Side-chain changes in a minibinder against bacterial carboxylesterase 2

Target, bacterial carboxylesterase 2: MSELLESIEIGPKGDAAKASVIWLHGLGADGHDFEPIPPLLDLPHVRFILPHAARRPVTINNGFVMRAWYDILSLSFEGVRESESDIRASQAAIEALIQRERERGVPSEKIVLVGFSQGGAMALHVGLRWAEPLAGIVVLSAYLLMGDHLAEEQSPANASTPMLFCHGRQDPMVPMFLGKAAHDQVQALQPERPISWFDYPMQHAVCPEELAEIARFLHAQIG

Starting minibinder: MREDLEEILRLMEELYRLLISQVRREREGKLPDKEKLEEIRNIAQAIERLMYESGNFDEELENALDQVLGYALGGSPAGSAERRFRKVYERYKR

Predicted complex (target, then binder):
């Protein structure tokens, strides 16, 4: 049984929330990274859950421990780059947060997964595999994990779940073509899946125009 | 102990200057300088190592350094790393 990740929570307490957003940070950050954002979105009935990723050794950080959803084995995007066992462990931890929201009165179809960078890769990975419909999946400056397993592992429950992809055109850390490839692969599996793509003149970042688009998406799905 | 804290502060000063430089480059639309990213990573790791070895553990600094490392390794924006680190650096300067 997965232990619940320690999280920052913003919004309604207990069973008062009408919907929930689980927002996953990038490598080395923690739940505080996006803490300033929920108040700006004007979603007072929504509980925002900002979990801290587990601390784990990271190979490209000379094996030093830091907060990470999964180990990164190489800076190259060719070959085996990420630890699949770590991805599955973090998947279980994020799924436990989804289950806790269901236990607190928020049905799965009122839950949105949001993530940036490594957290965006996890939001996409979990969202495509979760056994019940989600309200939406928001993938920020990220890429597709374990794509060779996706056709076999994808959940029919989220075949029609709306998705929002956002990316910086000049992203030097996660090149935009990787985000576009993830978008295209997910679209190809279900051609009628409602996916929106936006890109912005920025690097590895989240700009004000992107936040406005995220806000519009969240208001449409759980507002 | 005092010598260790002085070394930590000196490294923090150098790290902060590098972070500001990368924030300015990003705002100017320039790609990050890979050599500077490696320097940032090495200095952040050196501070963490010295903090651990000297017994001068500081959770706020560790979390800030982890986010700096996240930036250098492609996990977060330069501005996020700079803001997080600045808060703890300003505490050490006083």
């Amino acid at each position: 049984m997965s232990e619940l990740l320690e999280s920052i929570e913003i919004g309604p307490k207990g069973d008062a929330a009408k919907a929930s957003v689980i927002w996953l940070h990038g490598l080395g950050a923690d739940g505080h990274d996006f803490e300033p954002i929920p108040p700006l979105l004007d979603l007072p009935h929504v509980r925002f859950i900002l979990p801290h990723a587990a601390r784990r050794p990271v190979t490209i950080n000379n094996g030093f421990v830091m907060r990470a959803w999964y180990d990164i084995l190489s800076l190259s995007f060719e070959g085996v780059r990420e630890s699949e066992s770590d991805i599955r462990a973090s998947q279980a931890a994020i799924e436990a947060l989804i289950q806790r929201e269901r236990e607190r009165g928020v049905p799965s179809e009122k839950i949105v997964l949001v993530g940036f960078s490594q957290g965006g890769a996890m939001a996409l990975h979990v969202g495509l595999r979760w056994a019940e419909p989600l309200a939406g999946i928001v993938v920020l400056s990220a890429y597709l994990l374990m794509g060779d397993h996706l056709a076999e592992e994808q959940s029919p429950a989220n075949a029609s779940t709306p998705m929002l992809f956002c990316h910086g055109r000049q992203d030097p850390m996660v090149p935009m073509f990787l985000g576009k490839a993830a978008h295209d692969q997910v679209q190809a599996l279900q051609p009628e899946r409602p996916i929106s793509w936006f890109d912005y003149p920025m690097q590895h970042a989240v700009c004000p125009e992107e936040l406005a688009e995220i806000a519009r998406f969240l208001h449409a799905q759980i507002g | 102990m005092r010598e260790d804290l002085e070394e930590i502060l000196r490294l923090m000063e150098e790290l902060y200057r590098l972070l500001i430089s990368q924030v300015r480059r990003e705002r100017e639309g320039k790609l990050p300088d890979k050599e500077k990213l490696e320097e940032i990573r090495n200095i952040a790791q050196a501070i963490e190592r010295l903090m651990y070895e000297s017994g001068n553990f500081d959770e706020e600094l560790e979390n800030a350094l982890d986010q700096v490392l996240g930036y250098a390794l492609g996990g977060s924006p330069a501005g996020s790393a700079e803001r997080r680190f600045r808060k703890v650096y300003e505490r050490y300067k006083r």

Nothing here is measured in a lab: the structures are predicted, and each outcome is judged by the prediction model's score for the interface.

Variant 1, Q67Y/R84K, scores about level with the starting design, which remains the incumbent. On binder helix 3, Y67 keeps the backbone hydrogen bond to target G28 and extends its contact from target A29 onto D30 and D33. On helix 4, K84 loses the salt bridge that arginine makes with target D30, while binder N63 gains a hydrogen bond there. The gains and losses may offset each other.

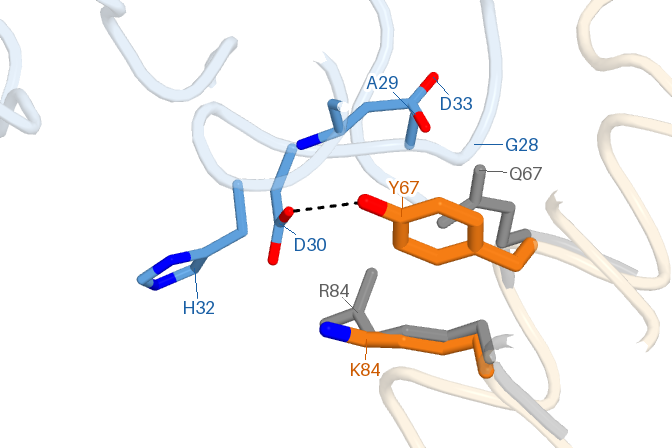
Q67Y/R84K near target G28, A29, D30, H32 and D33, with old side chains gray, new ones orange and target residues blue. The close-ups each come from a single predicted structure, whose polar contacts are dashed; the text goes by what most predictions agree on, which may be fewer bonds.

Variant 2, E26Y/Q67Y, also ties in the prediction and is not kept. On binder helix 1, E26 only grazes target Q203, whereas tyrosine rests against it. Binder Y67 again covers target A29, D30 and D33. Binder R84 loses its salt bridge even though it is unchanged, suggesting that it competes with Y67 for target D30.

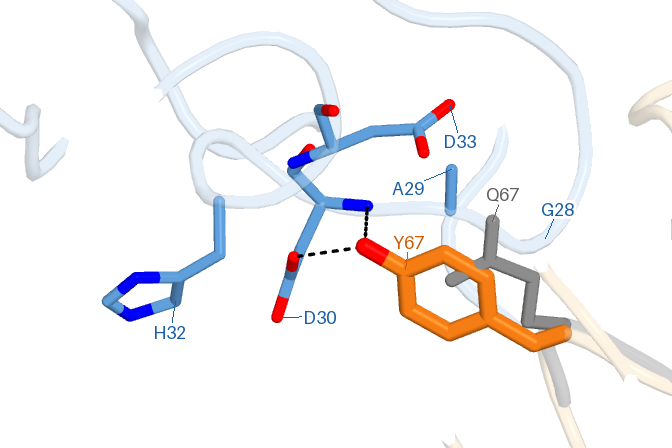
Q67Y beside target G28, A29, D30, H32 and D33.

Variant 3, E26L/D66R, is far inferior by the score, and the binder can no longer be placed reliably. In the incumbent, D66 on helix 3 lies against target G28 and M66 and pairs with target R55. An arginine here would face another positive charge, a plausible cause, although its effect cannot be separated from that of E26L.

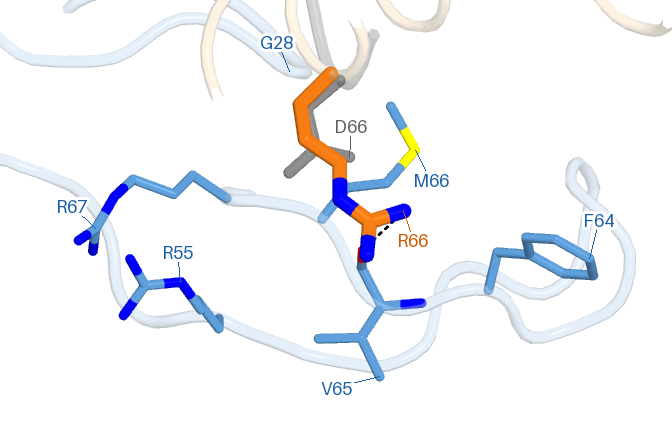
D66R with target G28, R55 and F64 through R67.

Variant 4, N63W/G70F, comes out far behind, with no dependable binding geometry. Both original residues sit on binder helix 3 and make only glancing contact, N63 with target G28, D30 and R55, and G70 with target L27, G28 and M66. Light contact need not mean spare room, and one or both aromatic rings probably crowd the target.

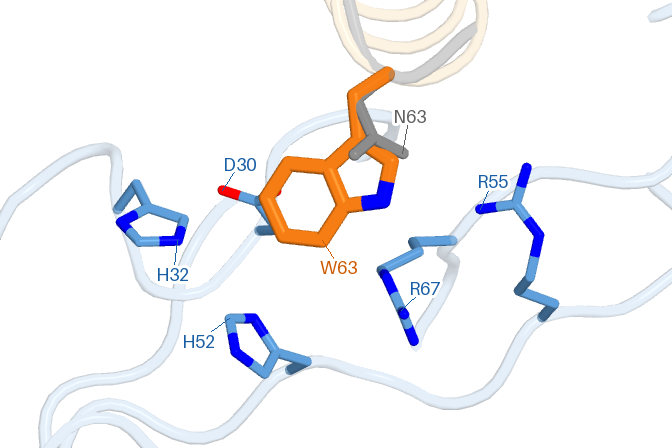
N63W, with the variant laid onto the earlier design's pose, near target D30, H32, H52, R55 and R67.

Variant 5, Q45V/D66I, is predicted to be very harmful and leaves the binder's placement uncertain. Q45 on binder helix 2 normally hydrogen-bonds to target N61 and N62 and leans on F64. Valine cannot make those side-chain bonds, nor can isoleucine replace the salt bridge to target R55. Either loss could account for the drop.

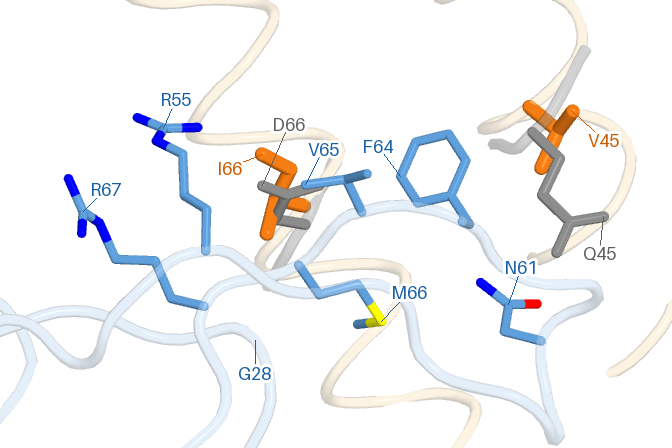
Q45V/D66I with target G28, R55, N61, F64 and M66.

Variant 6, E26Y/R84K, is harmless in the prediction but no improvement, so the incumbent stands. Binder Y26 meets target Q203, and this time K84 holds the salt bridge to target D30, consistent with Y67 having displaced it earlier. A new salt bridge from binder E48 to target R55 is among several shifts that bring no net benefit.

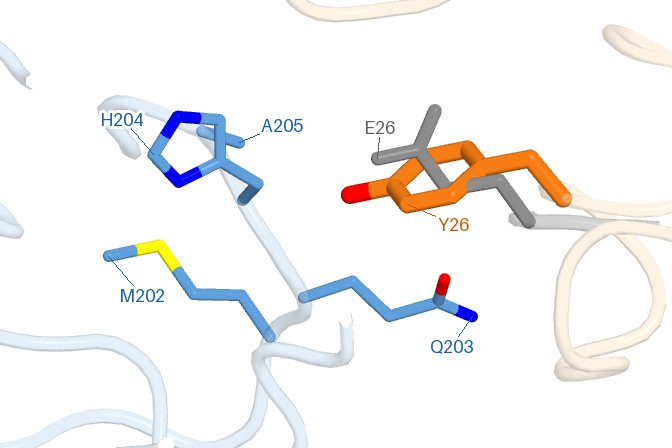
E26Y beside target M202, Q203, H204 and A205.

Variant 7, N63S/P77M, is superior by the score and becomes the incumbent. In the binder loop after helix 3, P77 lies against target F116, H204 and A205. Methionine gives up the H204 contact but also reaches target F34 and V206, a hydrophobic patch that should suit its long, flexible side chain. Binder G75 and S76 gain hydrogen bonds to the backbone of target L27, and binder S80 gains one to target D33. Binder S63 stays marginal, so the contacts point toward M77, though neither change is tested alone.

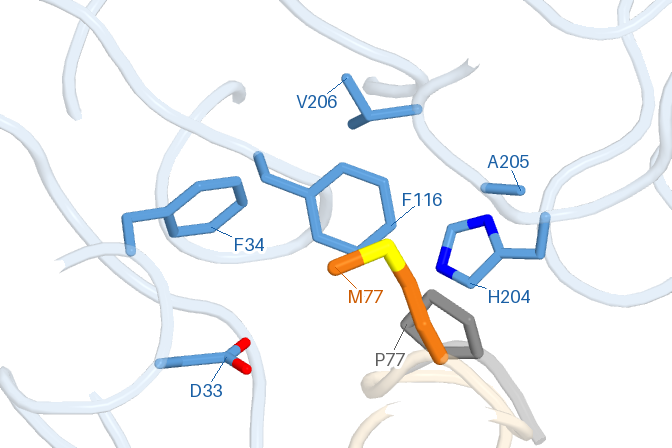
P77M among target D33, F34, F116, H204, A205 and V206.

Variant 8 adds E26D/R84K and falls behind the new incumbent in the prediction. Binder E26 now rests on target Q203, which the shorter aspartate scarcely reaches. Binder K84 preserves the salt bridge to target D30, and that change has been tolerated twice, so lost reach at position 26 is the likelier cause.

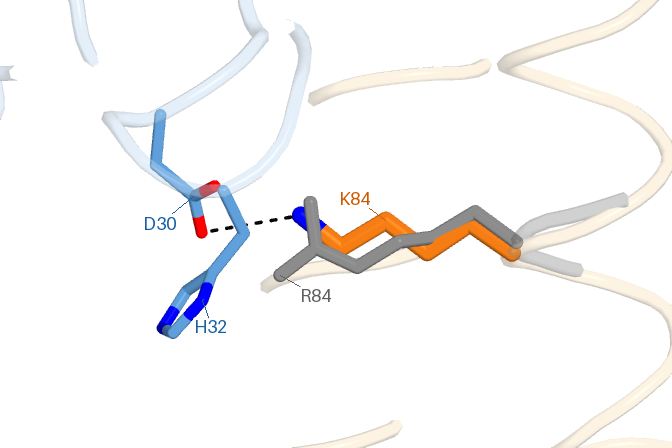
R84K next to target D30 and H32.

Variant 9, D66E/G70K, scores far below the incumbent and yields no trustworthy complex. Glutamate keeps the charge that pairs with target R55 but moves it outward, while lysine puts a long chain where glycine skims target L27 and G28. Together with variant 4, this hints that binder position 70 must stay small, although both variants carry a second change.

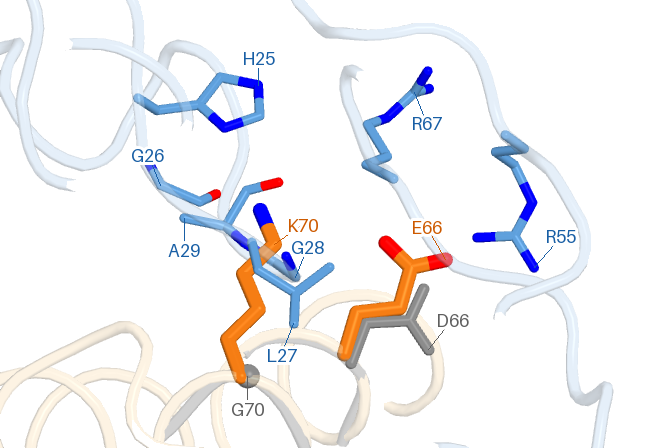
D66E/G70K, with the variant laid onto the earlier design's pose, near target H25 through A29, R55 and R67.

Variant 10, E26S/S76A, is predicted to be harmful. Binder S26 retains little contact with target Q203, and A76 lacks the hydroxyl suited to bonding with the backbone of target L27, so that hydrogen bond disappears. Binder E48 also leaves target F64, while binder L31 settles on target P172. Both changes trim away an interaction, and either may contribute.

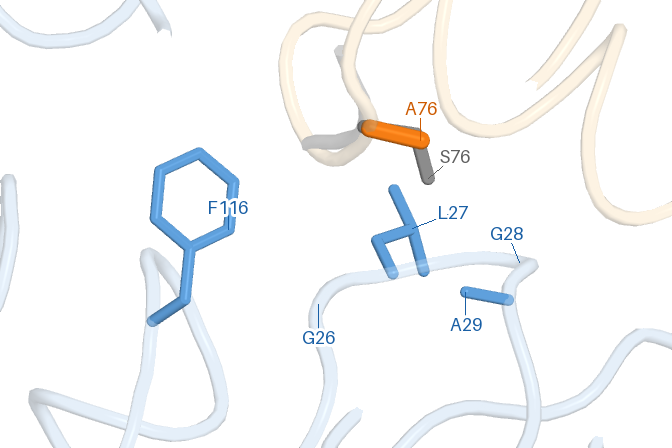
S76A beside target G26, L27, G28, A29 and F116.

Variant 11, R41Q/Q67Y, comes out ahead in the prediction, and both changes are carried forward. On binder helix 2, Q41 hydrogen-bonds to the backbone of target I60, which arginine merely brushes. Binder Y67 again spreads over target A29, D30 and D33, hydrogen-bonding to the last two. Binder R84 trades its salt bridge for a bond to the backbone of target H32, and binder G75 loses its bond to target L27. Since earlier pairs containing Q67Y only tie, the gain may come from Q41, or from tyrosine working better alongside N63S/P77M.

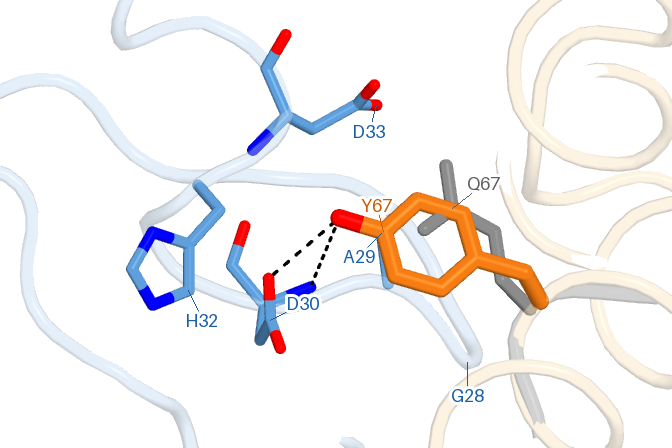
Q67Y with target G28, A29, D30, H32 and D33.

Variant 12, G29M/L69Y, leaves the score essentially unchanged and is set aside. In the binder loop after helix 1, M29 reaches target Q170 and M202. On helix 3, Y69 keeps leucine's contact with target N61 and adds target M66. The contacts do not explain why this larger footprint earns nothing.

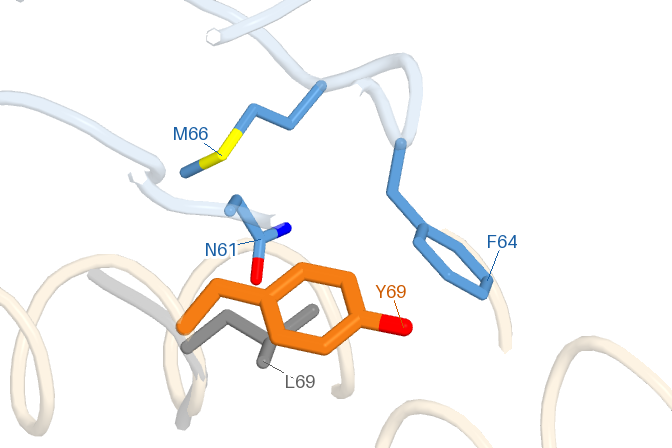
L69Y near target N61, F64 and M66.

Variant 13, L31F/E48R, is inferior by the score. Binder loop residue F31 stays on target P172 and adds Q170. On helix 2, R48 exchanges glutamate's contact with target F64 for a hydrogen bond to the backbone of target V65. Meanwhile, binder Q41 loses its bond to target I60, and binder Q45 loses those to target N62 and the N61 backbone. Disturbing this polar network may outweigh the additions.

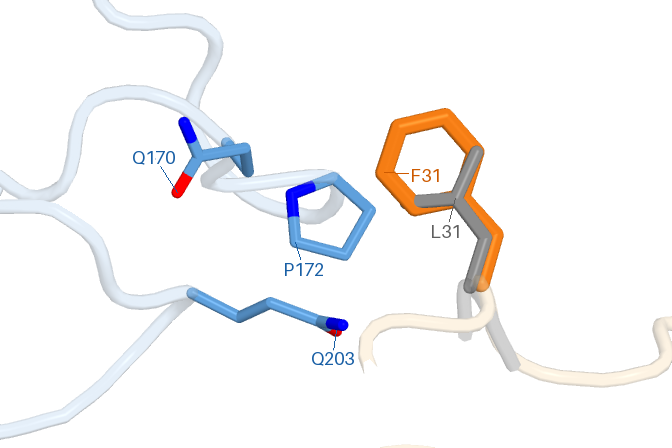
L31F beside target Q170, P172 and Q203.

Variant 14, R49L/S76H, trails the incumbent in the prediction. L49 on binder helix 2 sits more closely against target F64 than arginine does, but binder H76 loses serine's bond to the backbone of target L27. Binder M77 withdraws from target F34 and V206, and binder E26 from target Q203. With alanine also disfavored in its pair, position 76 seems to need both small size and a hydroxyl.

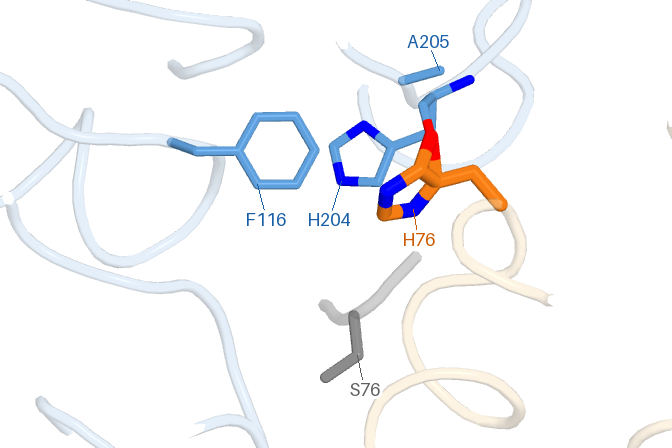
S76H, with the old binder laid onto the new pose, near target F116, H204 and A205.

Variant 15, E48D/D66Y, is predicted to be harmless, with no gain to carry forward. The shorter binder D48 nearly loses touch with target F64. Binder Y66 gives up the salt bridge but lies along target R55, also contacting G28, V65, M66 and R67. A negative charge is therefore not indispensable here, perhaps because a broad ring against the arginine compensates.

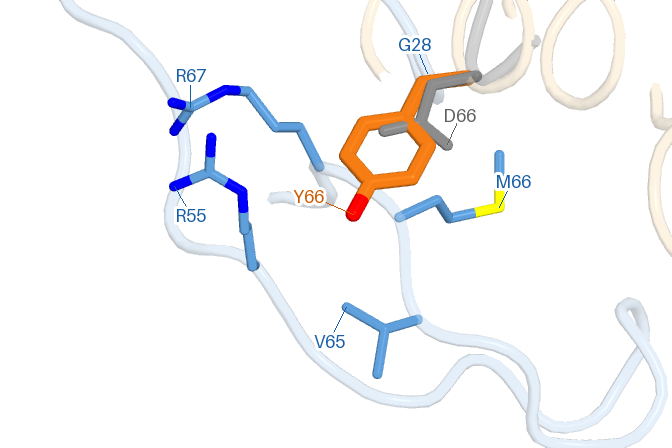
D66Y among target G28, R55, V65, M66 and R67.

Variant 16, E26D/P32K, comes out far behind in the prediction. Binder D26 has no lasting contact with the target. Binder K32 keeps proline's contact with target P172 and adds M173, but the neighboring binder L31 comes off P172. The drop exceeds that of the earlier pair containing E26D, so proline's rigidity may help hold this loop in place.

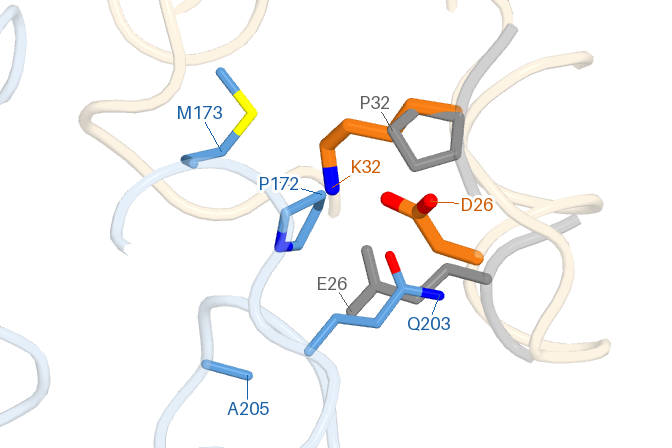
E26D/P32K with target P172, M173, Q203 and A205.

Variant 17, E26Y/L69F, roughly matches the incumbent by the score and does not replace it. Binder Y26 maintains the contact with target Q203, and F69 spans target N61 and M66, much as tyrosine does. Binder M77 slips off target V206. Again, a ring at position 69 appears to fit without offering an advantage over leucine.

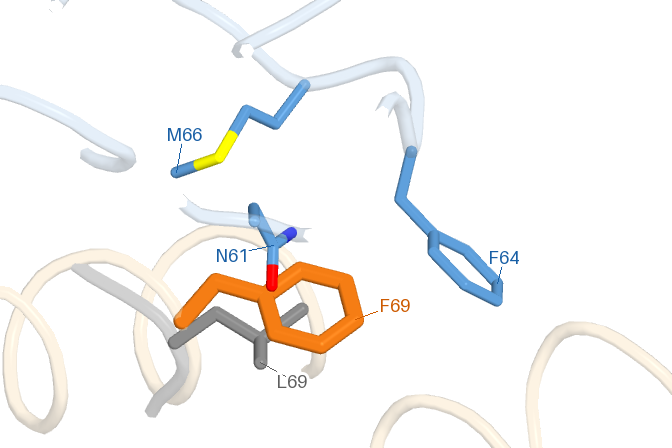
L69F near target N61, F64 and M66.

Variant 18, E62D/Y67K, is far inferior by the score. On binder helix 3, D62 retains the salt bridge to target R55. Binder K67 keeps the backbone bond to target G28 and pairs with target D33, but loses the ring's broad contact and its hydrogen bonds to target D30. Binder M77 also leaves target F34 and V206, and binder E26 leaves target Q203. Matching charges apparently cannot make up for this lost packing, even with binder R84 bridging to target D30 again.

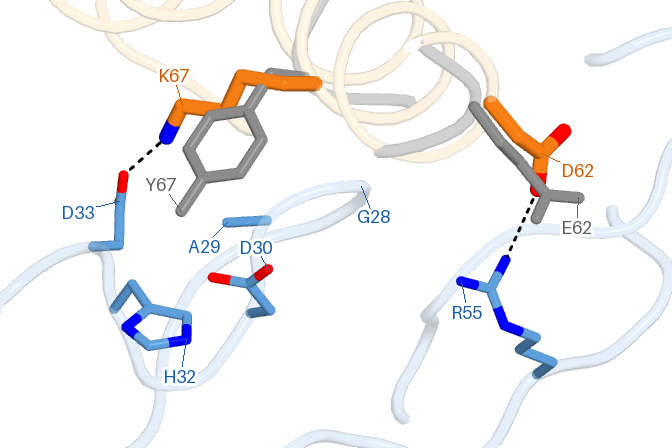
E62D/Y67K with target G28, A29, D30, H32, D33 and R55.

The best design overall is variant 11, which carries R41Q/N63S/Q67Y/P77M. It is far superior to the start by the score, and its interface is predicted with confidence.

Final sequence: MREDLEEILRLMEELYRLLISQVRREREGKLPDKEKLEEIQNIAQAIERLMYESGNFDEELESALDYVLGYALGGSMAGSAERRFRKVYERYKR

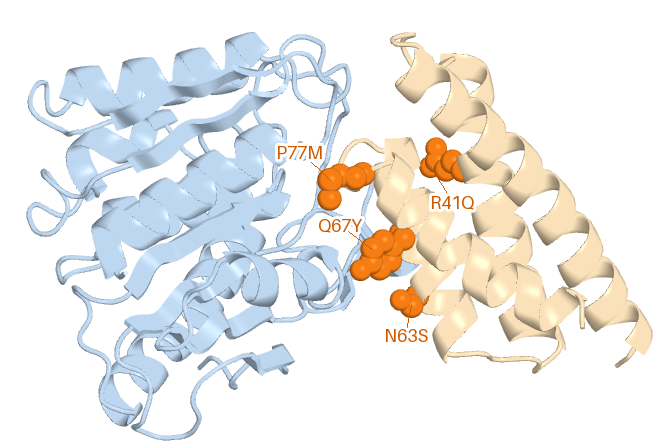
The whole final complex, with the target pale blue, the binder pale orange and side chains that differ from the start as orange spheres.

The predictions favor a binder that combines hydrophobic packing with hydrogen bonds to the target's backbone, although every change here comes in a pair, so single-position preferences are inferences. In the loop after helix 3, they favor a flexible hydrophobic residue such as M77 against target F34, F116, A205 and V206, beside a serine at 76 that bonds to target L27. On helix 3, they favor tyrosine at 67 across target A29, D30 and D33, while binder L73 covers target L27, I60 and N61. Acidic residues at binder 62 and 66 meet target R55, with tyrosine an acceptable alternative at 66, and leucine suffices at 69.

On helix 2, neutral amides at binder 41 and 45 suit target I60, N61 and N62. Binder position 26 appears to need the reach of glutamate or tyrosine to meet target Q203, and binder L31 and P32 are best left against target P172.

The predictions argue against bulk at binder 63 and 70, short side chains at 26, replacing S76 or P32, lysine at 67, arginine or isoleucine at 66, and changes that break the hydrogen bonds of helix 2. They give little reward to extra contacts or salt bridges as such, particularly when these come at the expense of existing ones.